User: The target is the N-terminal domain of an IS110-like transposase from Oscillospiraceae, a family of enzymes that move mobile DNA elements. The chain shown may be one domain of a longer protein.
Target sequence: MNPLYVGIDISSSSNVVYFMKPDGTKHSCFPVSNSLDGARLLSNRIVSAITSESLTDLIIGLEATSVYGDSLVCFLREDGNLAPYNKKIHSIPTRLKSSWMLT
The binder is a nanobody of 121 residues.
Starting binder sequence: QVQLQESGGGLVQPGGSLRLSCAASGRIPKYYTMSWFRQAPGKEREFVAVAFRYDGSGFYADSVQGRFTVSRDDAKNTVYLQMNSLKPEDTAVYYCAINGRDSSGRPERYWGQGTQVTVSA

Co-folded model of the target and the binder:
Amino acid sequence: MNPLYVGIDISSSSNVVYFMKPDGTKHSCFPVSNSLDGARLLSNRIVSAITSESLTDLIIGLEATSVYGDSLVCFLREDGNLAPYNKKIHSIPTRLKSSWMLT
Amino acid sequence: QVQLQESGGGLVQPGGSLRLSCAASGRIPKYYTMSWFRQAPGKEREFVAVAFRYDGSGFYADSVQGRFTVSRDDAKNTVYLQMNSLKPEDTAVYYCAINGRDSSGRPERYWGQGTQVTVSA
Repeated sequence: MNPLYVGIDISSSSNVVYFMKPDGTKHSCFPVSNSLDGARLLSNRIVSAITSESLTDLIIGLEATSVYGDSLVCFLREDGNLAPYNKKIHSIPTRLKSSWMLT
Repeated sequence: QVQLQESGGGLVQPGGSLRLSCAASGRIPKYYTMSWFRQAPGKEREFVAVAFRYDGSGFYADSVQGRFTVSRDDAKNTVYLQMNSLKPEDTAVYYCAINGRDSSGRPERYWGQGTQVTVSA
């Protein structure tokens, strides 16, 4: 297993993405918008990193507490751009999410 | 499995241009990413560029940014590398690669045979 680690913080109107290499060193950090364009940018940035670092696996963790977080998880699971790679997506629900499902 | 054939290499003077092509054939993955790598004598194979699916843009190594342009023709399963302002440091065998999965479903990168690019006066 030779993964790119992708951490996504979706706790506000902007999302912050962190890439970490298998040796634990930080690769990059950047924002993505809450939109299809932001999701596609994330997908392209994943492909660029996994290709240039010659990795094979993706471990994606996010703390999704919003409707956009659920939509992003669905996008990443179905994204053909990421289909060549073994990916694991860990969405960490919070016990207080129910008040946010309608926002 | 998928087969890749590079073409378009050759001898060119510094400042010149070449356009490489890589055609995929055989068992082409439904979803794939095509990229370019190069290997100079005595050096390890290094990343050059990758072509994105969504918008036809690409990502480039710092050493070629602004001089090389990658593009795709999905109808022909072909990726191109337009190389401008070539330098002697660009001399290498250029390989295209496709990321997909093998018959066991494991992630696999498939390589072409390579095409030689030589930049010298």
What does the site look like, and how does the starting design sit on it?

Model: Every statement here about structure or binding comes from computer prediction, and nothing has been measured. Numbering simply runs along each chain as shown, not by an antibody scheme.

The target site is mostly helical. One stretch runs from R40 through S43, N44, V47 and S48 to T51 and S52, and continues into a loop at S54, L55 and T56. Beside it lie D79, G80, N81, A83, P84, Y85 and N86. It is largely polar, with nonpolar patches at V47 and around A83 and P84.

In the model, the binder's CDR2 covers the helix: F52 touches target N44 and S48, R53 touches N81, and Y54 reaches R40, S43, N44 and N81 and hydrogen-bonds to D79. From CDR1, Y31 meets G80 and T33 meets V47. From CDR3, N99 contacts P84 and Y85, R101 hydrogen-bonds to N86 and to the backbone of A83 and Y85, and R109 bonds to S54 and the backbone of T51. Framework residues F37 and F47 rest against T51.

User: Take R53 in CDR2. Does the R53P mutation tend to improve or spoil binding to the target?

Model: R53P is predicted to spoil it, by a wide margin. The arginine lies against target N81, whereas the proline mutant has no reliable placement on the target, so its contacts can't be read. A likely reason is that proline is rigid and has no polar side-chain group to offer polar N81. The parent remains the starting design.

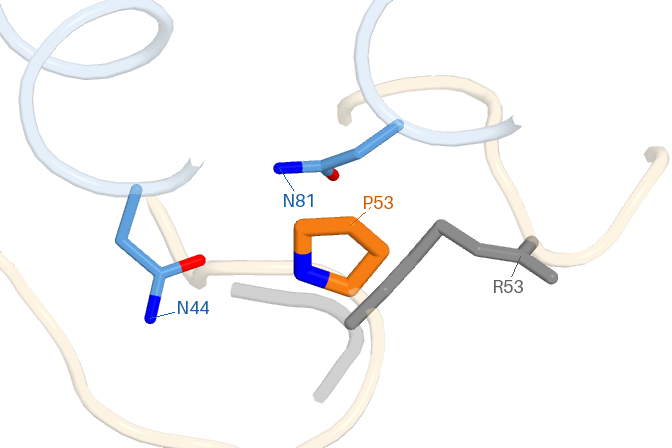
Close-up of R53P laid onto the earlier design's pose, with the old side chain gray, the new one orange and target residues N44 and N81 blue. The close-ups each come from a single predicted structure, whose polar contacts are dashed; the description keeps to bonds found in a majority of the models.

User: Next, a CDR1 mutation joined to a CDR2 one: does Y32D/F59H make the binder stick better?

Model: No, Y32D/F59H is predicted to make binding much worse. In the parent, Y32 has no steady contact with the target, while F59 lies against target S48. The model can't settle on a pose for the mutant. D32 brings a negative charge and H59 is more polar than phenylalanine; either might contribute, but the pair can't be separated. The parent is unchanged.

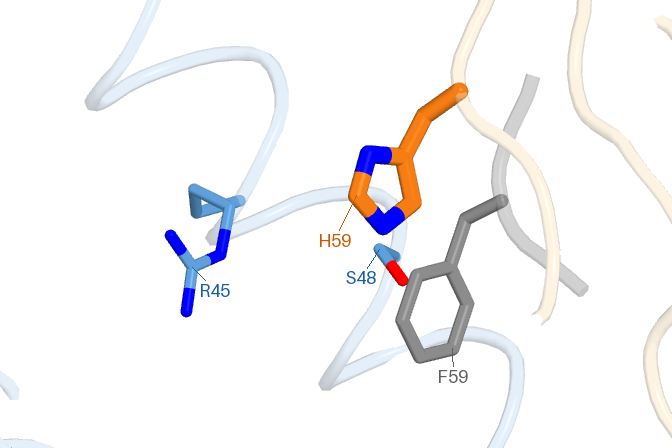
Close-up of F59H with target residues R45 and S48.

User: Does F52N/R101Y, one mutation in CDR2 and one in CDR3, compromise recognition of the target?

Model: Yes, F52N/R101Y is expected to compromise recognition severely. F52 covers target N44 and S48, and R101 bonds to N86 and to the backbone of A83 and Y85. No dependable pose emerges for the mutant. Asparagine gives up a large nonpolar surface and tyrosine gives up a positive charge, so both are plausible causes, with no way to divide the blame. The parent stays.

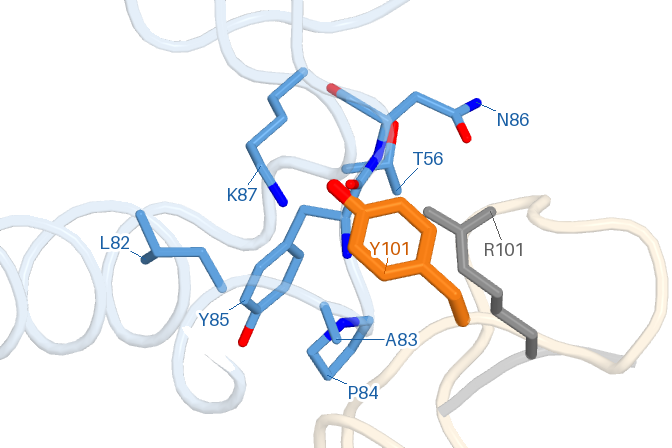
Close-up of R101Y laid onto the earlier design's pose, with target residues including A83, P84, Y85 and N86.

User: Back to position 53, with a different side chain. In what direction, if any, does R53L move binding?

Model: Downward: R53L is predicted to bind worse, though the drop is not among the largest. L53 still touches target N81, but T33 loses V47 and R109 loses its hydrogen bond to the backbone of T51. Leucine is nonpolar, so it probably suits the polar N81 poorly even while touching it. The parent carries on with R53.

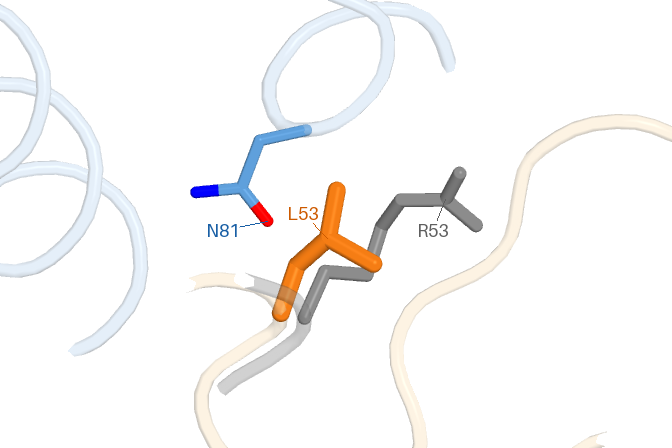
Close-up of R53L with target residue N81.

User: Does Y31Q/F52K, in CDR1 and CDR2, favour or disfavour binding?

Model: Y31Q/F52K strongly disfavours it, according to the predictions. Y31 rests on target G80 and F52 on N44 and S48; the double mutant isn't placed with any confidence. K52 puts a positive charge where a nonpolar ring had been, which is a likely handicap, but the contribution of Q31 remains unknown. The parent is still the starting design.

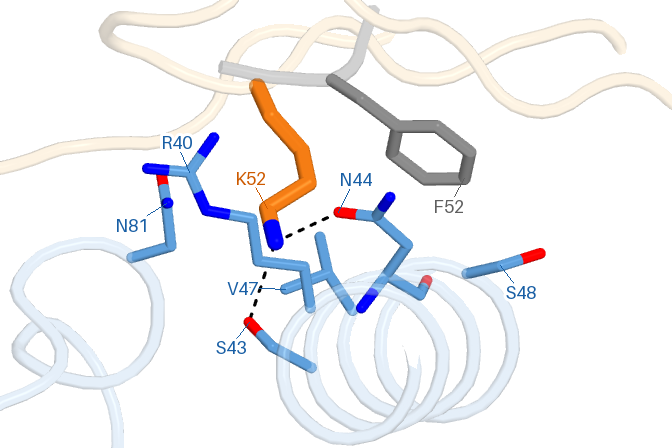
Close-up of F52K with target residues including N44, V47 and S48.

User: Does T33V/N99M, in CDR1 and CDR3, tend to improve or spoil binding?

Model: T33V/N99M is predicted to improve it. N99 touches target P84 and Y85 and hydrogen-bonds to Y85. M99 gives up that bond but keeps both neighbours and adds T56. V33 makes only slight contact with V47 and N81. Elsewhere, R101 gains a bond to the backbone of P84, while R109 trades its bonds to S54 and the T51 backbone for one to the L55 backbone. Methionine's nonpolar bulk probably suits P84 and Y85, though the two mutations share the credit. Both carry forward in the new parent.

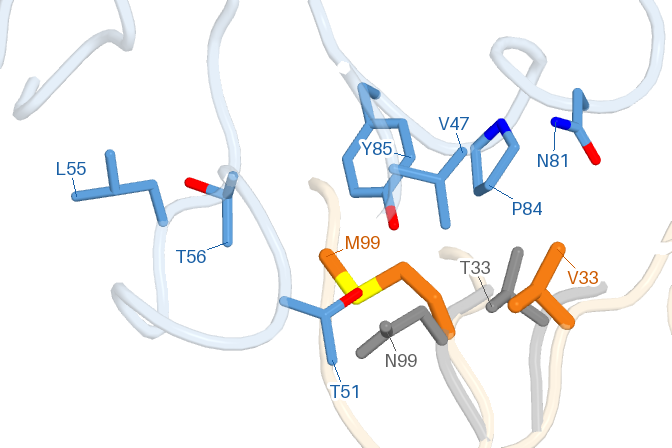
Close-up of T33V and N99M with target residues including V47, T56, P84 and Y85.

User: On that parent, does R53N/Y54L/R109I make the binder stick better to the target?

Model: No, R53N/Y54L/R109I is predicted to make binding much worse. In the parent, Y54 is the busiest of the three, touching target R40, S43, D79 and N81 and hydrogen-bonding to D79. R53 only grazes G80 and N81, and R109 bonds to the backbone of L55. The mutant has no trustworthy pose. Leucine lacks tyrosine's ring and hydroxyl, a plausible part of the loss, but three changes came together. The parent keeps all three original residues.

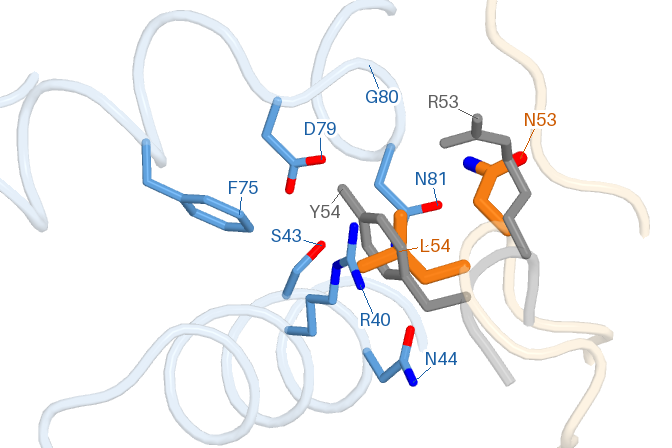
Close-up of R53N and Y54L laid onto the earlier design's pose, with target residues including R40, D79 and N81.

User: Does F52L, a single mutation in CDR2, compromise recognition of the target?

Model: No, with F52L recognition is predicted to improve, and by a large margin. F52 lies over target N44 and S48; L52 keeps N44 and meets V47 instead of S48. Around it, Y31 gains A83 and D55 gains a hydrogen bond to N44, while V50 loses S48 and R101 loses its bond to the P84 backbone. A smaller nonpolar side chain probably fits beside V47 better. This is the only mutation, so the gain is its own, and L52 joins V33 and M99 in the new parent.

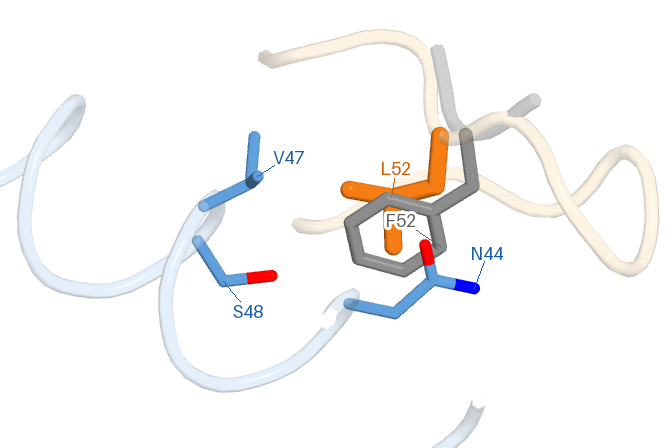
Close-up of F52L with target residues N44, V47 and S48.

User: In what direction, if any, does D55R/M99S/R101W move binding?

Model: Sharply downward, in the predictions for D55R/M99S/R101W. The parent's D55 hydrogen-bonds to target N44, M99 touches T56 and Y85, and R101 bonds to N86 and the backbone of A83 and Y85. The mutant has no clear pose. It reverses one charge, removes another and swaps nonpolar methionine for small, polar serine. Any of these could hurt, and the trial can't rank them. The parent stays.

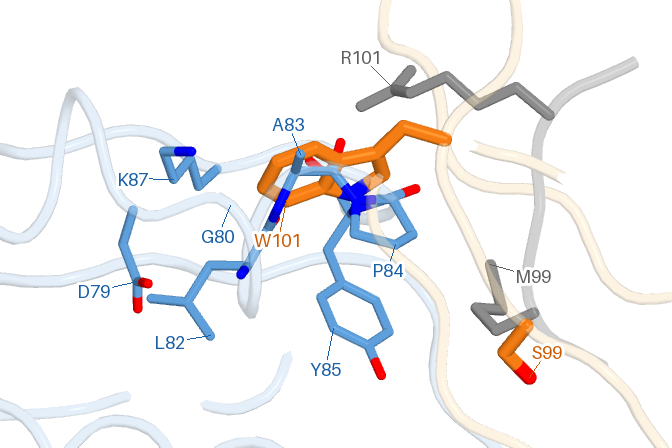
Close-up of M99S and R101W laid onto the earlier design's pose, with target residues including A83, P84 and Y85.

User: Does Y31N/R53S, in CDR1 and CDR2, favour or disfavour binding?

Model: Y31N/R53S does neither; predicted binding stays about level. N31 keeps the tyrosine's contacts with target G80 and A83. R53 only grazed N44 and N81, whereas S53 hydrogen-bonds to N81 through its side chain and to N44 through its backbone. P107 loses P84. Small, polar serine appears compatible with these two asparagines, but the new bonds bring no clear gain. The parent keeps Y31 and R53.

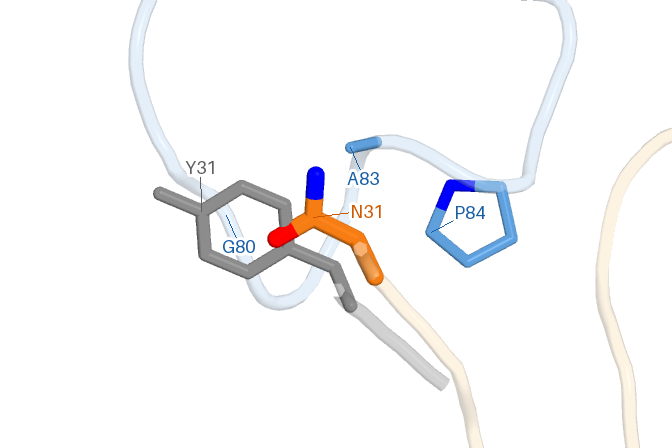
Close-up of Y31N, from the double mutant, with target residues G80, A83 and P84.

User: And the same pair with a third mutation in CDR2: does Y31N/R53S/S57G tend to improve or spoil binding?

Model: Y31N/R53S/S57G is predicted to improve it. N31 now touches target P84 as well as G80 and A83, and S53 again bonds to N44 and N81. D55 loses its bond to N44, and P107 loses P84. Since the pair alone was neutral on the same parent, S57G appears to make the difference in this setting. Yet neither S57 nor G57 has a steady target contact, so the contacts don't explain why. All three mutations enter the new parent, alongside V33, L52 and M99.

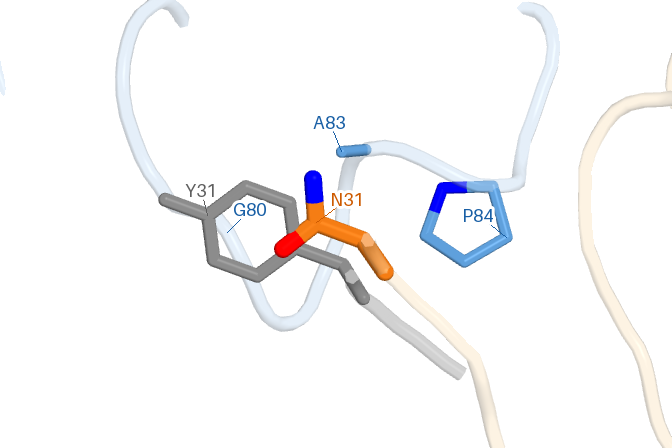
Close-up of Y31N, from the triple mutant, with target residues G80, A83 and P84.

User: Does V33I/G56T/R109N make the binder stick better?

Model: No, V33I/G56T/R109N is predicted to make binding much worse. I33 still touches target V47. T56 loses the glycine's faint contact with N44, and N109 loses both S54 and the bond to the L55 backbone. N31 also loses A83, S53 its backbone bond to N44, and R101 its contact with P84. Y54 gains contacts with S43, N44 and D79, without rescuing the design. The contacts don't show which mutation does the damage. The parent is unchanged.

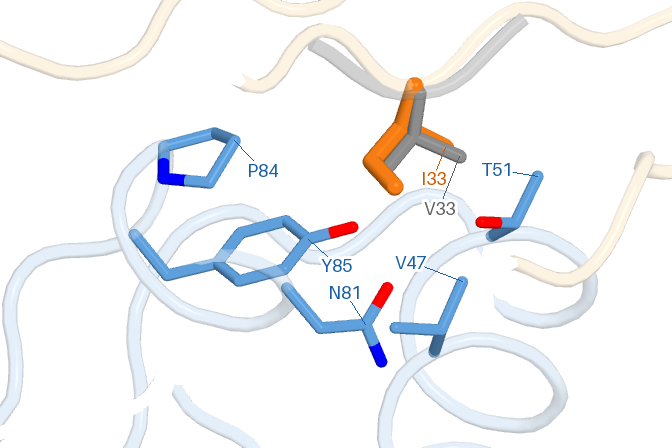
Close-up of V33I with target residues including V47, N81 and P84.

User: Does N31Y/L52F, which restores the starting residues at both positions, compromise recognition?

Model: Yes, N31Y/L52F is predicted to compromise it badly. Y31 keeps only target G80, losing A83 and P84, and F52 keeps N44 but loses V47. S53 loses its backbone bond to N44, and M99 loses T56. The lost V47 contact fits the idea that a phenylalanine is too bulky here, though the two reversals can't be separated. The parent keeps N31 and L52.

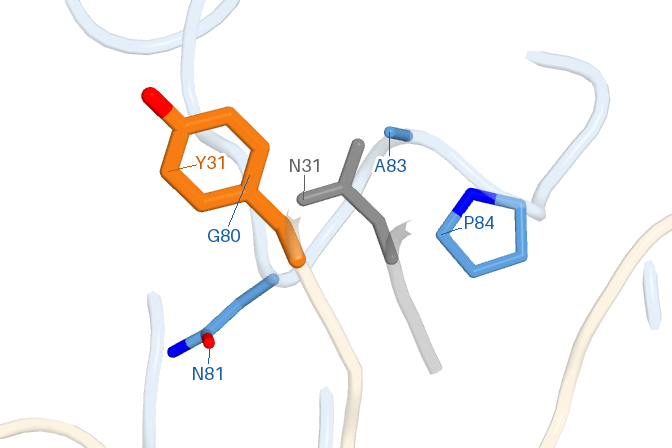
Close-up of N31Y with target residues G80, N81, A83 and P84.

User: In what direction, if any, does R109M in CDR3 move binding?

Model: No direction; with R109M, predicted binding stays about where it was. R109 touches target S54 and hydrogen-bonds to the L55 backbone, and M109 has no steady contact at all. Those interactions therefore seem to add little in this parent, which keeps its arginine.

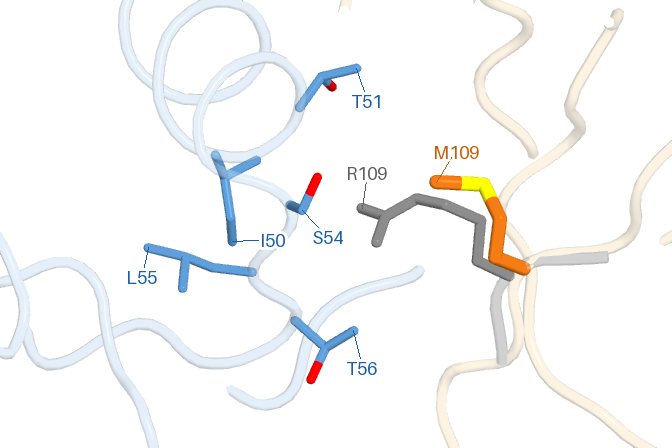
Close-up of R109M with target residues including T51, S54 and L55.

User: Does F59G in CDR2 favour or disfavour binding?

Model: F59G does neither, with predicted binding about level. F59 lies against target S48, and G59 only brushes it. V50 and L52 both pick up S48 while Y54 picks up S43, which may make up for the missing ring. The parent retains F59.

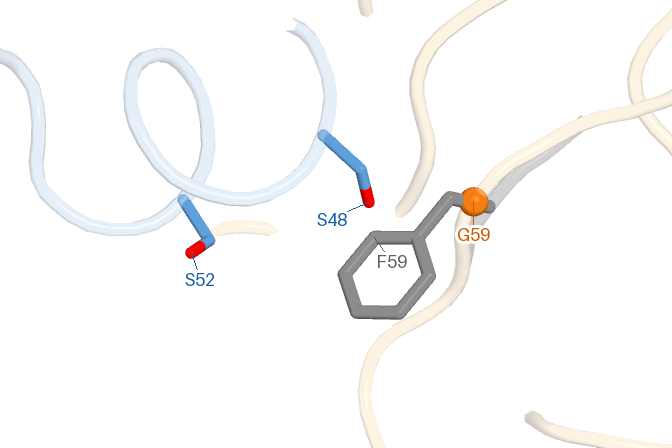
Close-up of F59G with target residues S48 and S52.

User: Does S35N, at the edge of CDR1, tend to improve or spoil binding?

Model: S35N is predicted to spoil it, a plain loss. S35 barely meets target T51, and N35 makes a fuller contact. More contact evidently doesn't mean better binding here; the larger side chain may be crowded. The parent keeps S35.

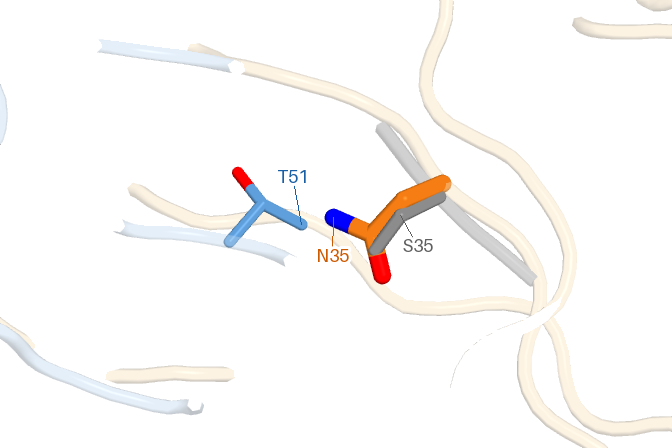
Close-up of S35N with target residue T51.

User: Does Y32T/L52P/Y54P make the binder stick better?

Model: No, Y32T/L52P/Y54P is predicted to make it much worse. T32 has the same slight contact with target P84 as Y32, and P52 still touches N44 and V47. P54, however, loses R40, N81 and the hydrogen bond to D79. S53 also loses its bond to N81. Proline has neither the ring nor the hydroxyl of tyrosine, so Y54P is a likely contributor, but not an isolated one. The parent stays.

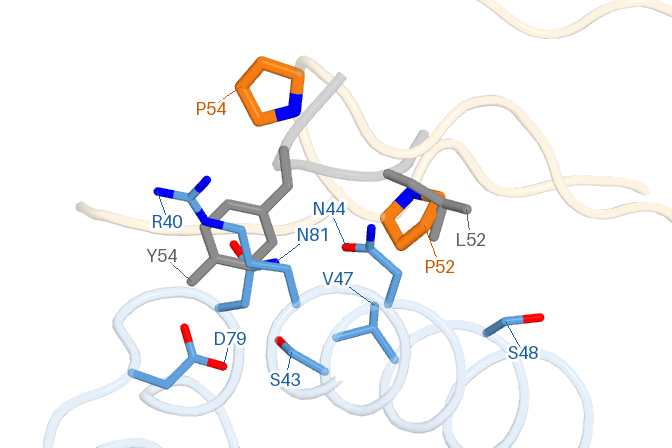
Close-up of L52P and Y54P with target residues including R40, N44, V47, D79 and N81.

User: Does S35D compromise recognition of the target?

Model: Yes, S35D is predicted to compromise it, again a plain loss. D35 gains fuller contact with target T51, but R101 loses P84 and R109 loses its bond to the L55 backbone. Aspartate is larger than serine and charged, and either property could be unwelcome here. The parent keeps S35.

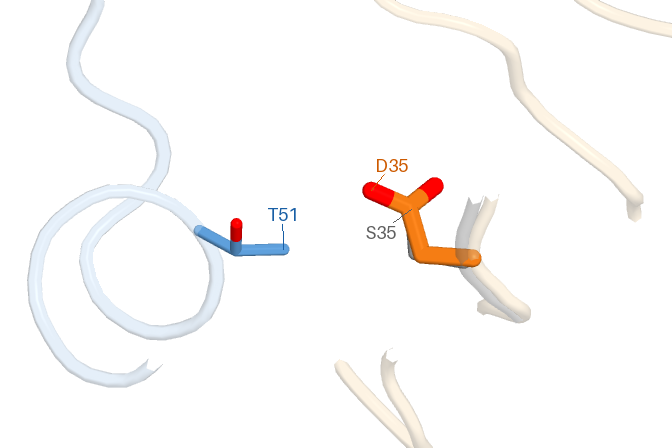
Close-up of S35D with target residue T51.

User: Which design is the overall best, then?

Model: It is the parent that emerged from Y31N/R53S/S57G, which also carries T33V, N99M and F52L. It is predicted to bind far better than the starting design, with a confidently modelled interface, although whether it really binds is unknown.
Final binder sequence: QVQLQESGGGLVQPGGSLRLSCAASGRIPKNYVMSWFRQAPGKEREFVAVALSYDGGGFYADSVQGRFTVSRDDAKNTVYLQMNSLKPEDTAVYYCAIMGRDSSGRPERYWGQGTQVTVSA

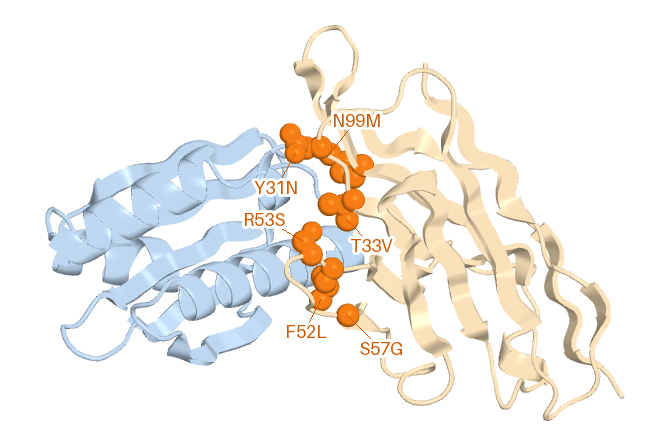
The whole final complex, target pale blue and binder pale orange, with the side chains that differ from the start as orange spheres.

User: What does this target want from a binder?

Model: The predictions favor a compact nonpolar side chain at binder position 52, facing target N44 and V47. Leucine is the clearest single gain; asparagine, lysine, proline and a return to phenylalanine all appear in much weaker designs, though always with other mutations.

Next to it, keep Y54, whose ring and hydroxyl serve target R40, N81 and D79. Both designs that replace it fall sharply, again in combination. At 53, facing N44 and N81, small polar serine is tolerated, while leucine and proline each do harm on their own.

In CDR3, keep the positive charge of R101 near A83, Y85 and N86; both aromatic replacements sit in much weaker combinations. Nonpolar M99 suits T56, P84 and Y85, but its gain is shared with V33, which faces V47. N31 works against G80, A83 and P84, though its own effect is never isolated.

Position 35 favors staying small, since asparagine and aspartate both cost binding despite fuller contact with T51. Glycine at 57 helps beside N31 and S53, for reasons the contacts don't reveal. F59 and R109 look more forgiving: F59G and R109M each leave predicted binding about level. So counting contacts is a poor guide here; what matters more is a side chain's size and polarity at the central positions.